# Shaping a helical minibinder against a SpoOB domain

The target is a SpoOB alpha-helical domain-containing protein from Desulfitibacter: MKDDTYIEEAIRLLRLQKHDVVNYLQIVLGYIQLNKGTEAQKHIKNAMNELNLKGSLLRIVHPRLLISLMSQIDKAFRLGIPLAIECKSNLKGIDIEEDLLIDLLEKTWDELLVAQLKQPVEERHIQFKVDTDCSFRYSGTGFFNYISKEELNELNSFSFKIGYEVVCSDENLIIRNIIDRG

The starting binder is a 71-residue miniprotein with two helices: MSSEEEREEEEEERREELRELLKLLRKFKRKYEEFLDELGDAVSSGGEIDVDWEEVDEEFERVMELAESLR

Backbone model:
């Protein structure tokens, strides 16, 4: 049941990726046919930058977690929210129930999206990072103005059950791995 | 074999299938990345555009075939 949902979501995401790839190719080939090599080069660089941004998560070795994160990123992209994504870990070292971590990350992302939608369109921005210590860092305009203490306490309580803690530092919400500091 | 044991075995098989899907997806990403590099080089040098889109498309279709088989 859960795996069937991830398969359907993976298929949906793959079809969207194919459409984007074909669209970039059509644009590039169009500029080449018009003898506009400089414009073709610009679009090739844009495609490469997008590939690197979205593809940085592909180093994650946990398939259901990866599909969930890709789905979360797609939600923000569809809403037109500018994204900065960085993935510094393959998360091979985490020893927790994948489903429980997914629930935590999806809840956190949905709260961040809600906060972004309350901002003027031109001020929306999400930064997401998977760090080398297997922590997850979130920032976005106005995030701390719109997430309630109650919501933060719920996230933190759940996080402790799976070896993580929620930390607010500067303008970041950090879901930090607290297991295996040795 | 109990019904719980059957479910656990089916779940593990599904996870293994998802891991294989990830391997193919990573391979597709590499092929697409190489394709874009080669296309960019050809456009920059003004040389003949001899870029193998078919290889990228075939790798994508292999990813989709596996994903569809898991439905």
């Amino acid at each position: 049941m859960k795996d069937d949902t991830y398969i359907e979501e993976a298929i949906r995401l793959l079809r969207l990726q194919k459409h984007d790839v074909v669209n970039y190719l059509q644009i590039v080939l169009g500029y080449i046919q018009l003898n506009k090599g400089t414009e073709a080069q610009k679009h090739i660089k844009n495609a490469m930058n997008e590939l690197n941004l979205k593809g940085s998560l592909l180093r994650i070795v946990h398939p259901r977690l990866l599909i969930s994160l890709m789905s979360q990123i797609d939600k923000a992209f569809r809403l037109g929210i500018p994204l900065a994504i960085e993935c510094k870990s393959n998360l091979k070292g985490i020893d927790i129930e994948e489903d429980l971590l997914i629930d935590l990350l999806e809840k956190t992302w949905d709260e961040l999206l809600v906060a972004q939608l309350k901002q003027p369109v031109e001020e929306r921005h999400i930064q997401f990072k998977v760090d080398t210590d297997c922590s997850f860092r979130y920032s976005g305009t106005g995030f701390f103005n719109y997430i309630s203490k109650e919501e933060l306490n719920e996230l933190n309580s759940f996080s402790f059950k799976i070896g993580y803690e929620v930390v607010c530092s500067d303008e970041n919400l950090i879901i930090r791995n607290i297991i295996d500091r040795g | 074999m109990s019904s719980e044991e059957e479910r656990e075995e089916e779940e593990e098989e599904r996870r293994e299938e998802l891991r294989e899907l990830l391997k193919l997806l990573r391979k597709f990403k590499r092929k697409y990345e190489e394709f874009l590099d080669e296309l960019g080089d050809a456009v920059s040098s003004g040389g003949e555009i001899d870029v193998d889109w078919e290889e990228v498309d075939e790798e994508f279709e292999r990813v989709m075939e596996l994903a569809e088989s898991l439905r």

The site is largely helical. Its nonpolar surface includes the target's Ile7, Leu14, Val21, Leu25, Val28, Ile32, Ile44, Leu51 and Pro63, bordered by polar residues such as Lys18, Gln41 and Arg64. All structures and outcomes here are computed predictions, not measurements.

Edited residues are the binder's, and the partners they touch are the target's. Each design modifies the running best, initially the starting binder, and is compared with it.

## 1. Arg14 to Lys and Arg26 to Trp

In the first helix, Arg14 touches Asp3 and forms a salt bridge with Asp4, while Arg26 hydrogen-bonds to the backbone of Leu58 and Ile60. Predicted binding is reduced. No reliable binding arrangement emerges. Tryptophan may be unable to replace arginine's backbone bonds, but the edits cannot be separated.

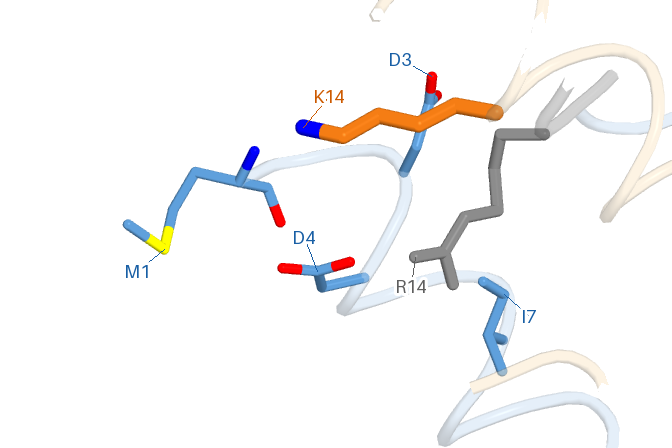
Arg14 to Lys near the target's Asp3, Asp4 and Ile7, with the old side chain gray, the new one orange and target residues blue. These views use one predicted model apiece and draw its polar contacts as dashes; a bond that most other predictions lack is treated as absent in the text.

## 2. Gly40 to Asn

Gly40, late in the first helix, makes a backbone hydrogen bond with Gln41. This design scores far above the running best and replaces it. Asn40 hydrogen-bonds to Gln41 and rests against Ile44, so the gain plausibly comes from a small polar side chain engaging a surface where glycine offers only backbone.

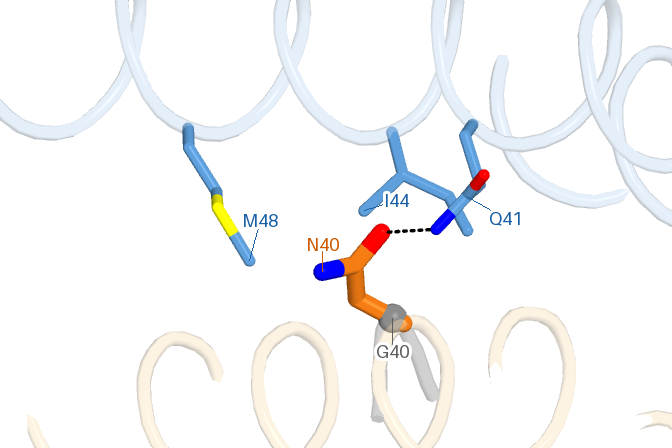
Gly40 to Asn beside the target's Gln41, Ile44 and Met48.

## 3. Arg19 to Tyr

Arg19 lies against Pro63. Predicted binding is essentially unchanged, and the edit is not kept. Tyrosine touches the same proline, suggesting that this contact does not need a charge.

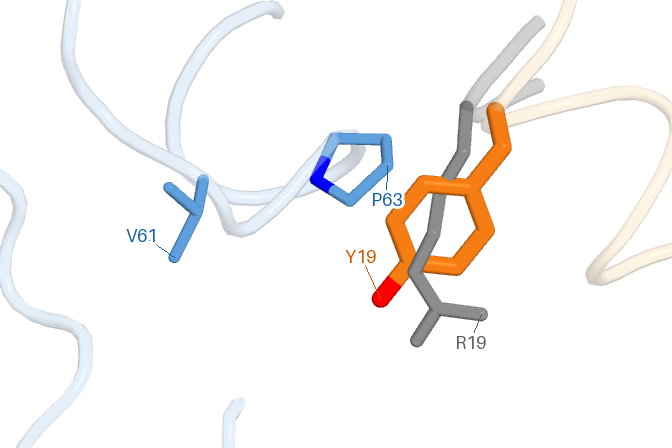
Arg19 to Tyr near the target's Val61 and Pro63.

## 4. Leu70 to Gln

Leu70, at the end of the second helix, contacts Ile7. The edit is predicted to be very harmful. Glutamine finds no stable partner, probably because its amide is a poor match for isoleucine's hydrocarbon surface.

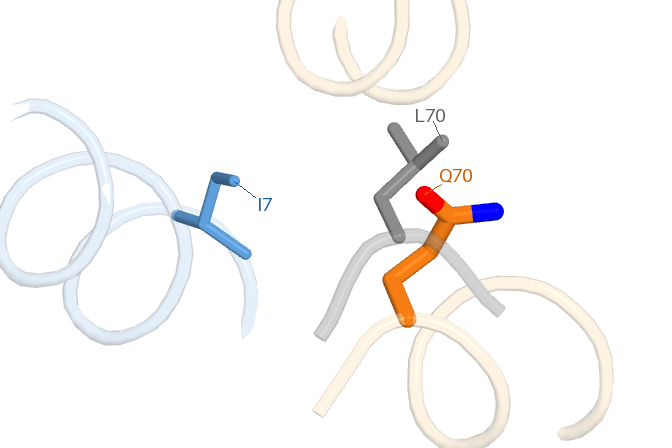
Leu70 to Gln opposite the target's Ile7.

## 5. Asn40 to Val and Ser44 to Thr

Both original residues hydrogen-bond to Gln41, and Asn40 also touches Ile44. The design is expected to be a much weaker binder. Its placement on the target is uncertain. Valine has no side-chain hydrogen-bonding group, and both replacements are beta-branched, which helices disfavor; either change could contribute.

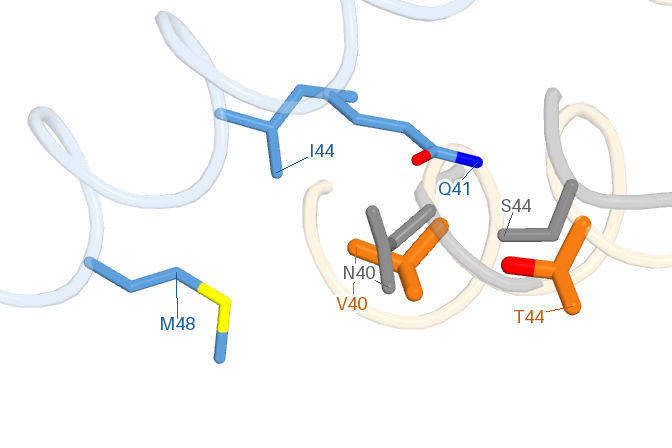
Asn40 to Val and Ser44 to Thr near the target's Gln41, Ile44 and Met48.

## 6. Tyr32 to Ile

Midway along the first helix, Tyr32 meets Val21 and Leu51. The design scores below the running best. Isoleucine retains both partners and adds Gln17, but the binder's Arg19, Leu25 and Leu36 lose contacts. The broad ring may help seat the whole helix.

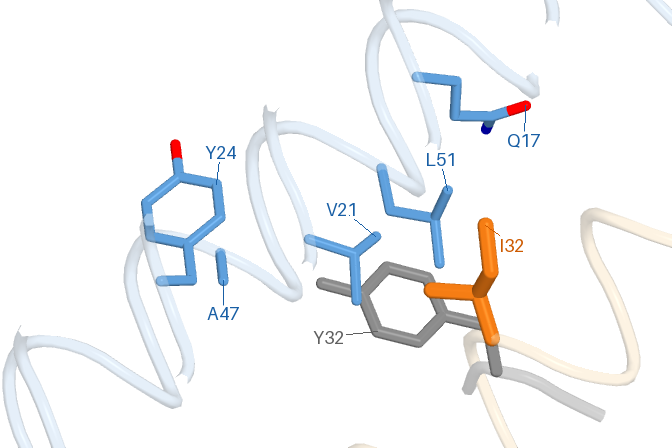
Tyr32 to Ile among the target's Gln17, Val21, Tyr24 and Leu51.

## 7. Arg14 to Trp and Leu22 to Ile

Arg14 touches Asp3 and Ile7 and pairs with Asp4; Leu22 sits against Pro63 and Leu66. Together the edits are predicted to be harmless, but they are not kept. Trp14 meets Asp3 and Arg64, while Ile22 adds Ile67. The salt bridge appears dispensable, at least alongside this new packing.

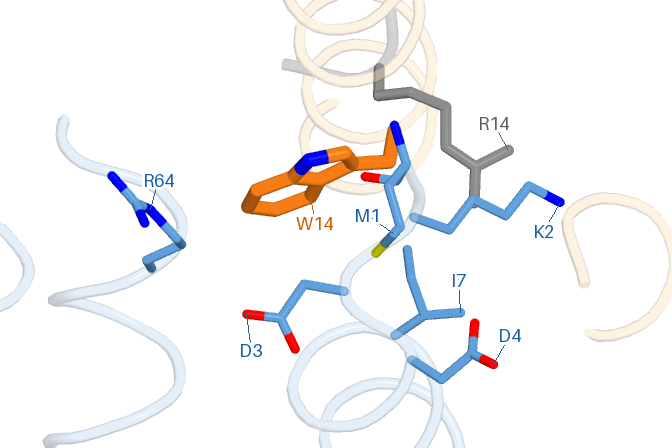
Arg14 to Trp near the target's Asp3, Asp4, Ile7 and Arg64.

## 8. Leu39 to Ala

Leu39 spans Val28 and Ile44. Shortening it is predicted to be damaging. Alanine reaches only Ile44, and the binder's Trp53 loses Val21, consistent with an underfilled hydrophobic patch.

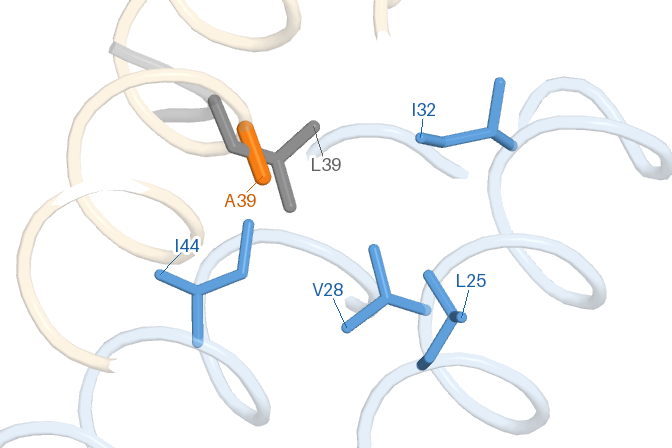
Leu39 to Ala among the target's Leu25, Val28, Ile32 and Ile44.

## 9. Asp37 to Asn

Asp37 only grazes Met48. The edit is predicted to be tolerated, with no gain, and is set aside. Asparagine is equally peripheral, so the charge here probably matters little.

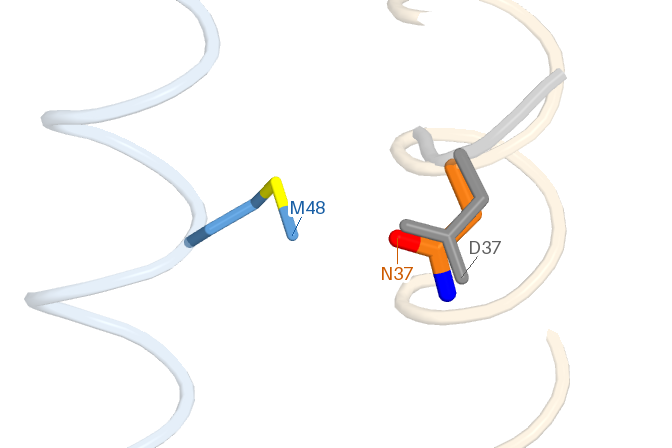
Asp37 to Asn near the target's Met48.

## 10. Val43 to Leu and Met64 to Phe

Val43, at the end of the first helix, fits against Ile32, Gly37 and Gln41; Met64, in the second, touches Leu14. Predicted binding is sharply reduced. Leu43 loses Gly37, while Phe64 extends to Arg15 and Lys18. Either larger side chain may disturb the fit.

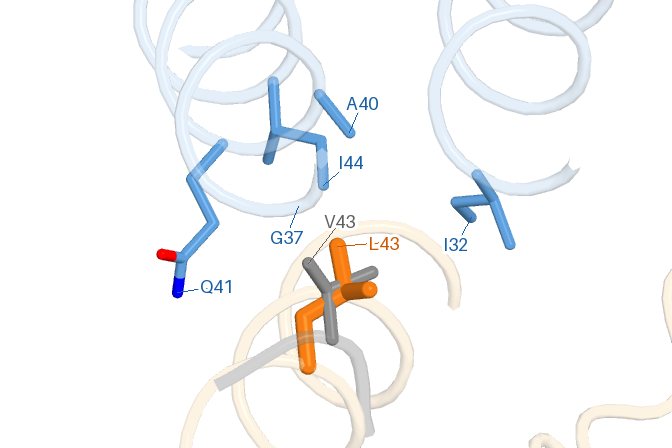
Val43 to Leu beside the target's Ile32, Gly37 and Gln41.

## 11. Arg15 to Ile

Arg15 sits close to the similarly charged Arg64. The design scores level with the running best, which stays. Isoleucine removes the apparent repulsion but only brushes Pro63 and Arg64, suggesting that the charge costs little.

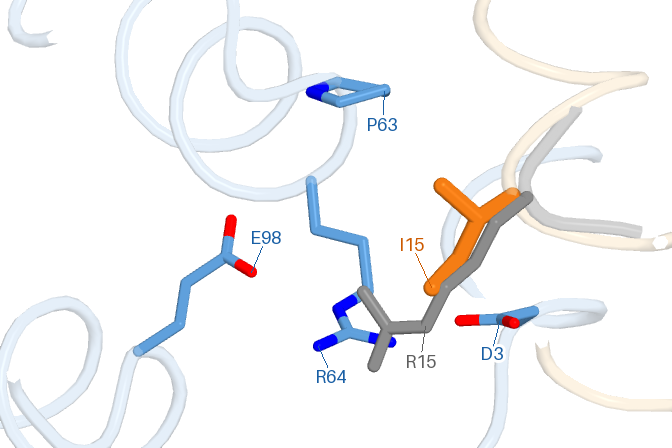
Arg15 to Ile near the target's Pro63, Arg64 and Glu98.

## 12. Arg15 to His and Asn40 to Ser

Arg15 neighbors Arg64, while Asn40 bonds to Gln41 and touches Ile44. Predicted binding is about unchanged, so neither edit is retained. His15 lies against Pro63 and Arg64. Ser40 gives up Ile44 but bonds to Gln41 through backbone and side chain, which may preserve what matters most here.

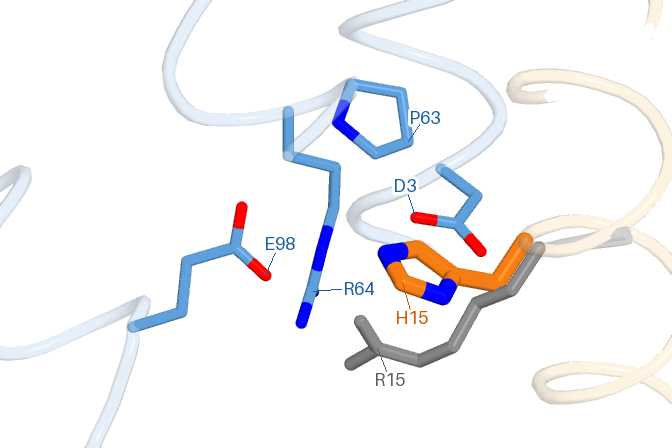
Arg15 to His near the target's Pro63, Arg64 and Glu98.

## 13. Ser44 to Asp and Phe60 to Tyr

Ser44 hydrogen-bonds to Gln41, and Phe60, in the second helix, covers Leu14 and Lys18. The pair is predicted to be advantageous and enters the running best. Asp44 keeps the Gln41 bond, while Tyr60 preserves the ring contacts and adds a hydrogen bond to Leu14's backbone. That bond is a plausible contributor, though neither edit is tested alone.

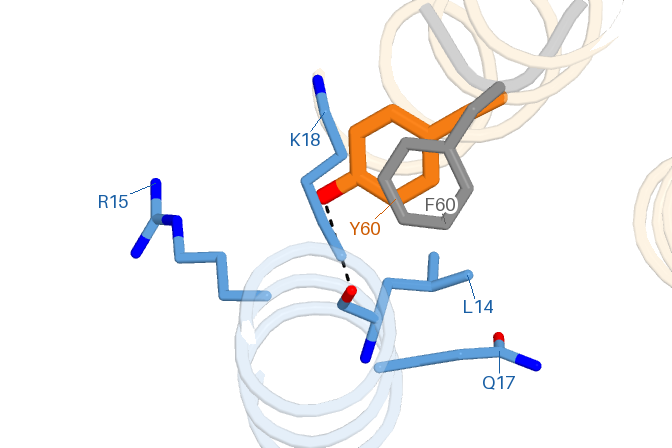
Phe60 to Tyr beside the target's Leu14, Arg15, Gln17 and Lys18.

## 14. Arg71 to Val

The terminal Arg71 touches Glu8 and forms a salt bridge with it, while lying near the positive Arg15 of the target. This design is expected to be a weaker binder. Valine contacts Ile7 and Glu8 but cannot pair charges, so the bridge probably outweighs the nearby repulsion.

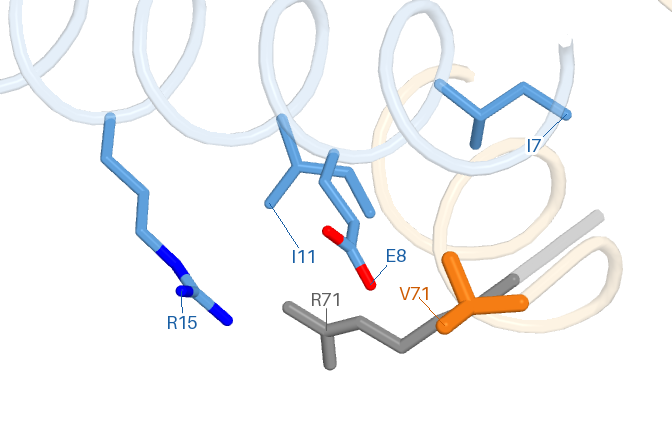
Arg71 to Val near the target's Ile7, Glu8, Ile11 and Arg15.

## 15. Leu25 to Val

In the running best, the binder's Leu25 makes only glancing contact with Leu14 and Leu58. The edit is predicted to be helpful and is carried forward. Valine is just as marginally engaged, and the contacts do not explain the gain.

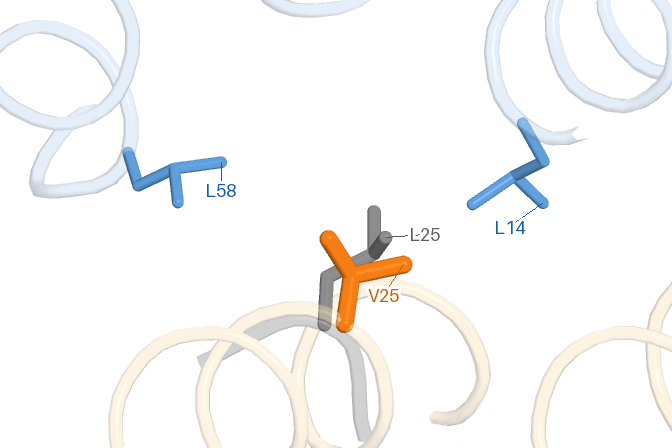
Leu25 to Val near the target's Leu14 and Leu58.

## 16. Leu22 to Val and Met64 to Ile

Leu22 rests on Pro63 and Leu66, and Met64 on Leu14. Predicted binding is reduced. Val22 adds Ile67 and Ile64 adds Arg15 and Lys18, yet the binder's Leu70 loses Ile7. That loss may matter, although it cannot be assigned to either edit.

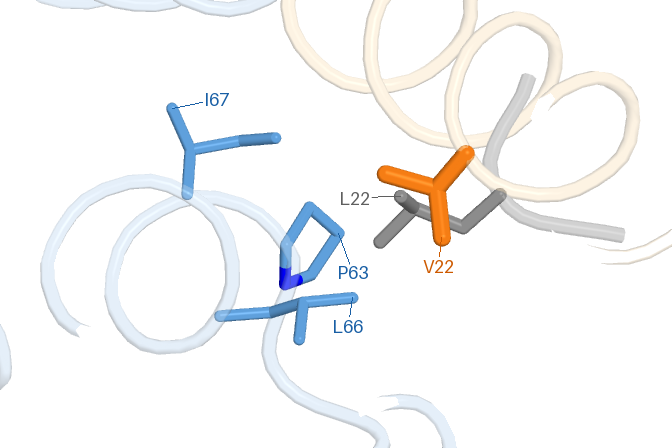
Leu22 to Val beside the target's Pro63, Leu66 and Ile67.

## 17. Asn40 to Gln

Asn40 bonds to Gln41 and leans on Ile44. Lengthening it is predicted to be harmful. Glutamine keeps Ile44 but loses the hydrogen bond. Since serine keeps that bond and appears tolerated, the position seems to need a polar group close to the backbone.

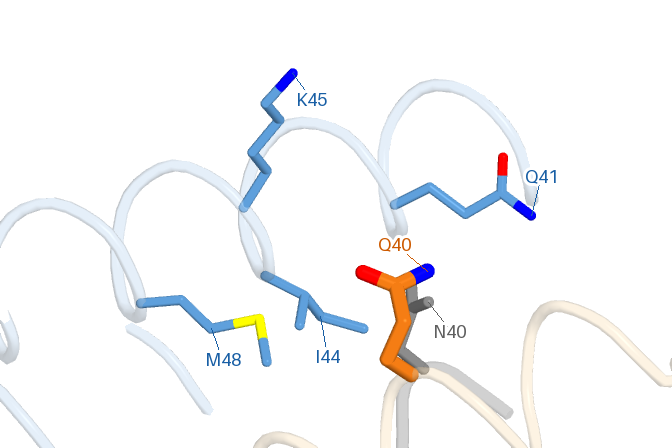
Asn40 to Gln near the target's Gln41, Ile44, Lys45 and Met48.

## 18. Arg19 to Tyr and Val43 to Leu

Arg19 touches Pro63, while Val43 meets Ile32, Gly37 and Gln41. The design scores below the running best. Tyr19 adds a hydrogen bond to Val61's backbone, but Leu43 again loses Gly37, and the binder's Leu39 loses Val28. Tyr19 alone is neutral in design 3, making the bulkier Leu43 the likelier cause.

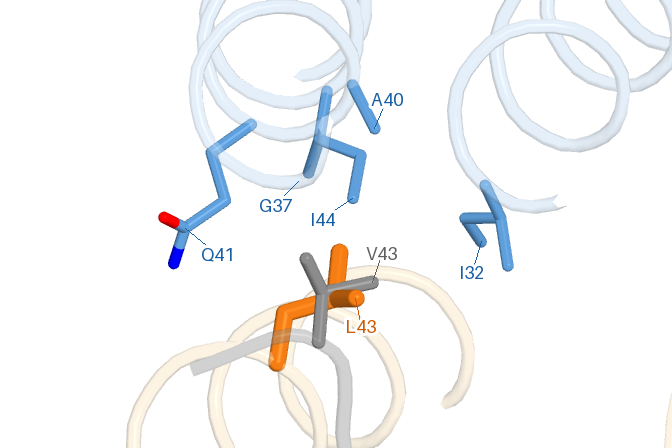
Val43 to Leu near the target's Ile32, Gly37 and Gln41.

## What the predictions favor

Design 15 is the overall best, scoring far above the start with a confidently predicted interface. It carries Leu25 to Val, Gly40 to Asn, Ser44 to Asp and Phe60 to Tyr.

Its sequence is: MSSEEEREEEEEERREELRELLKLVRKFKRKYEEFLDELNDAVDSGGEIDVDWEEVDEEYERVMELAESLR

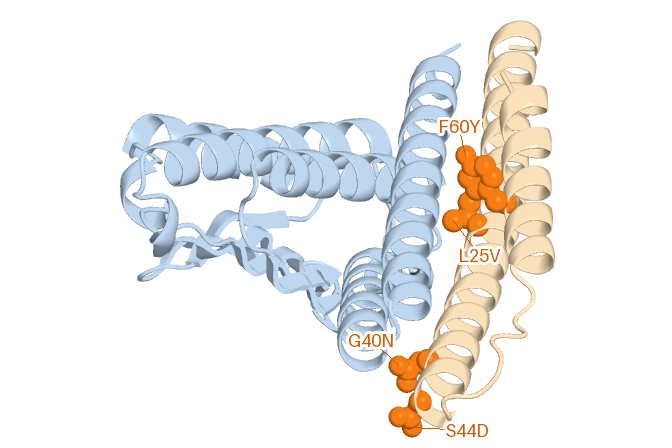
The final complex, with the target pale blue, the binder pale orange and side chains that differ from the start as orange spheres.

The predictions favor fitted nonpolar side chains along the binder: Tyr32 against the target's Val21 and Leu51, Leu39 across Val28 and Ile44, compact Val43 beside Gly37, and Leu70 on Ile7. Valine is preferred to leucine at binder position 25, for unclear reasons.

They also favor well-placed polar groups: a short side chain at binder position 40 bonding to the target's Gln41, and Arg71 pairing with Glu8. The binder's Asp44 and Tyr60 are supported as a pair, and Arg26's backbone bonds seem worth preserving, though untested in isolation.

Binder positions 15, 19 and 37 appear permissive. The changes to avoid are shrinking 32 or 39, lengthening Asn40, making 70 polar, removing the charge at 71 and probably enlarging 43. Across this site, added contacts alone do not ensure better predicted binding.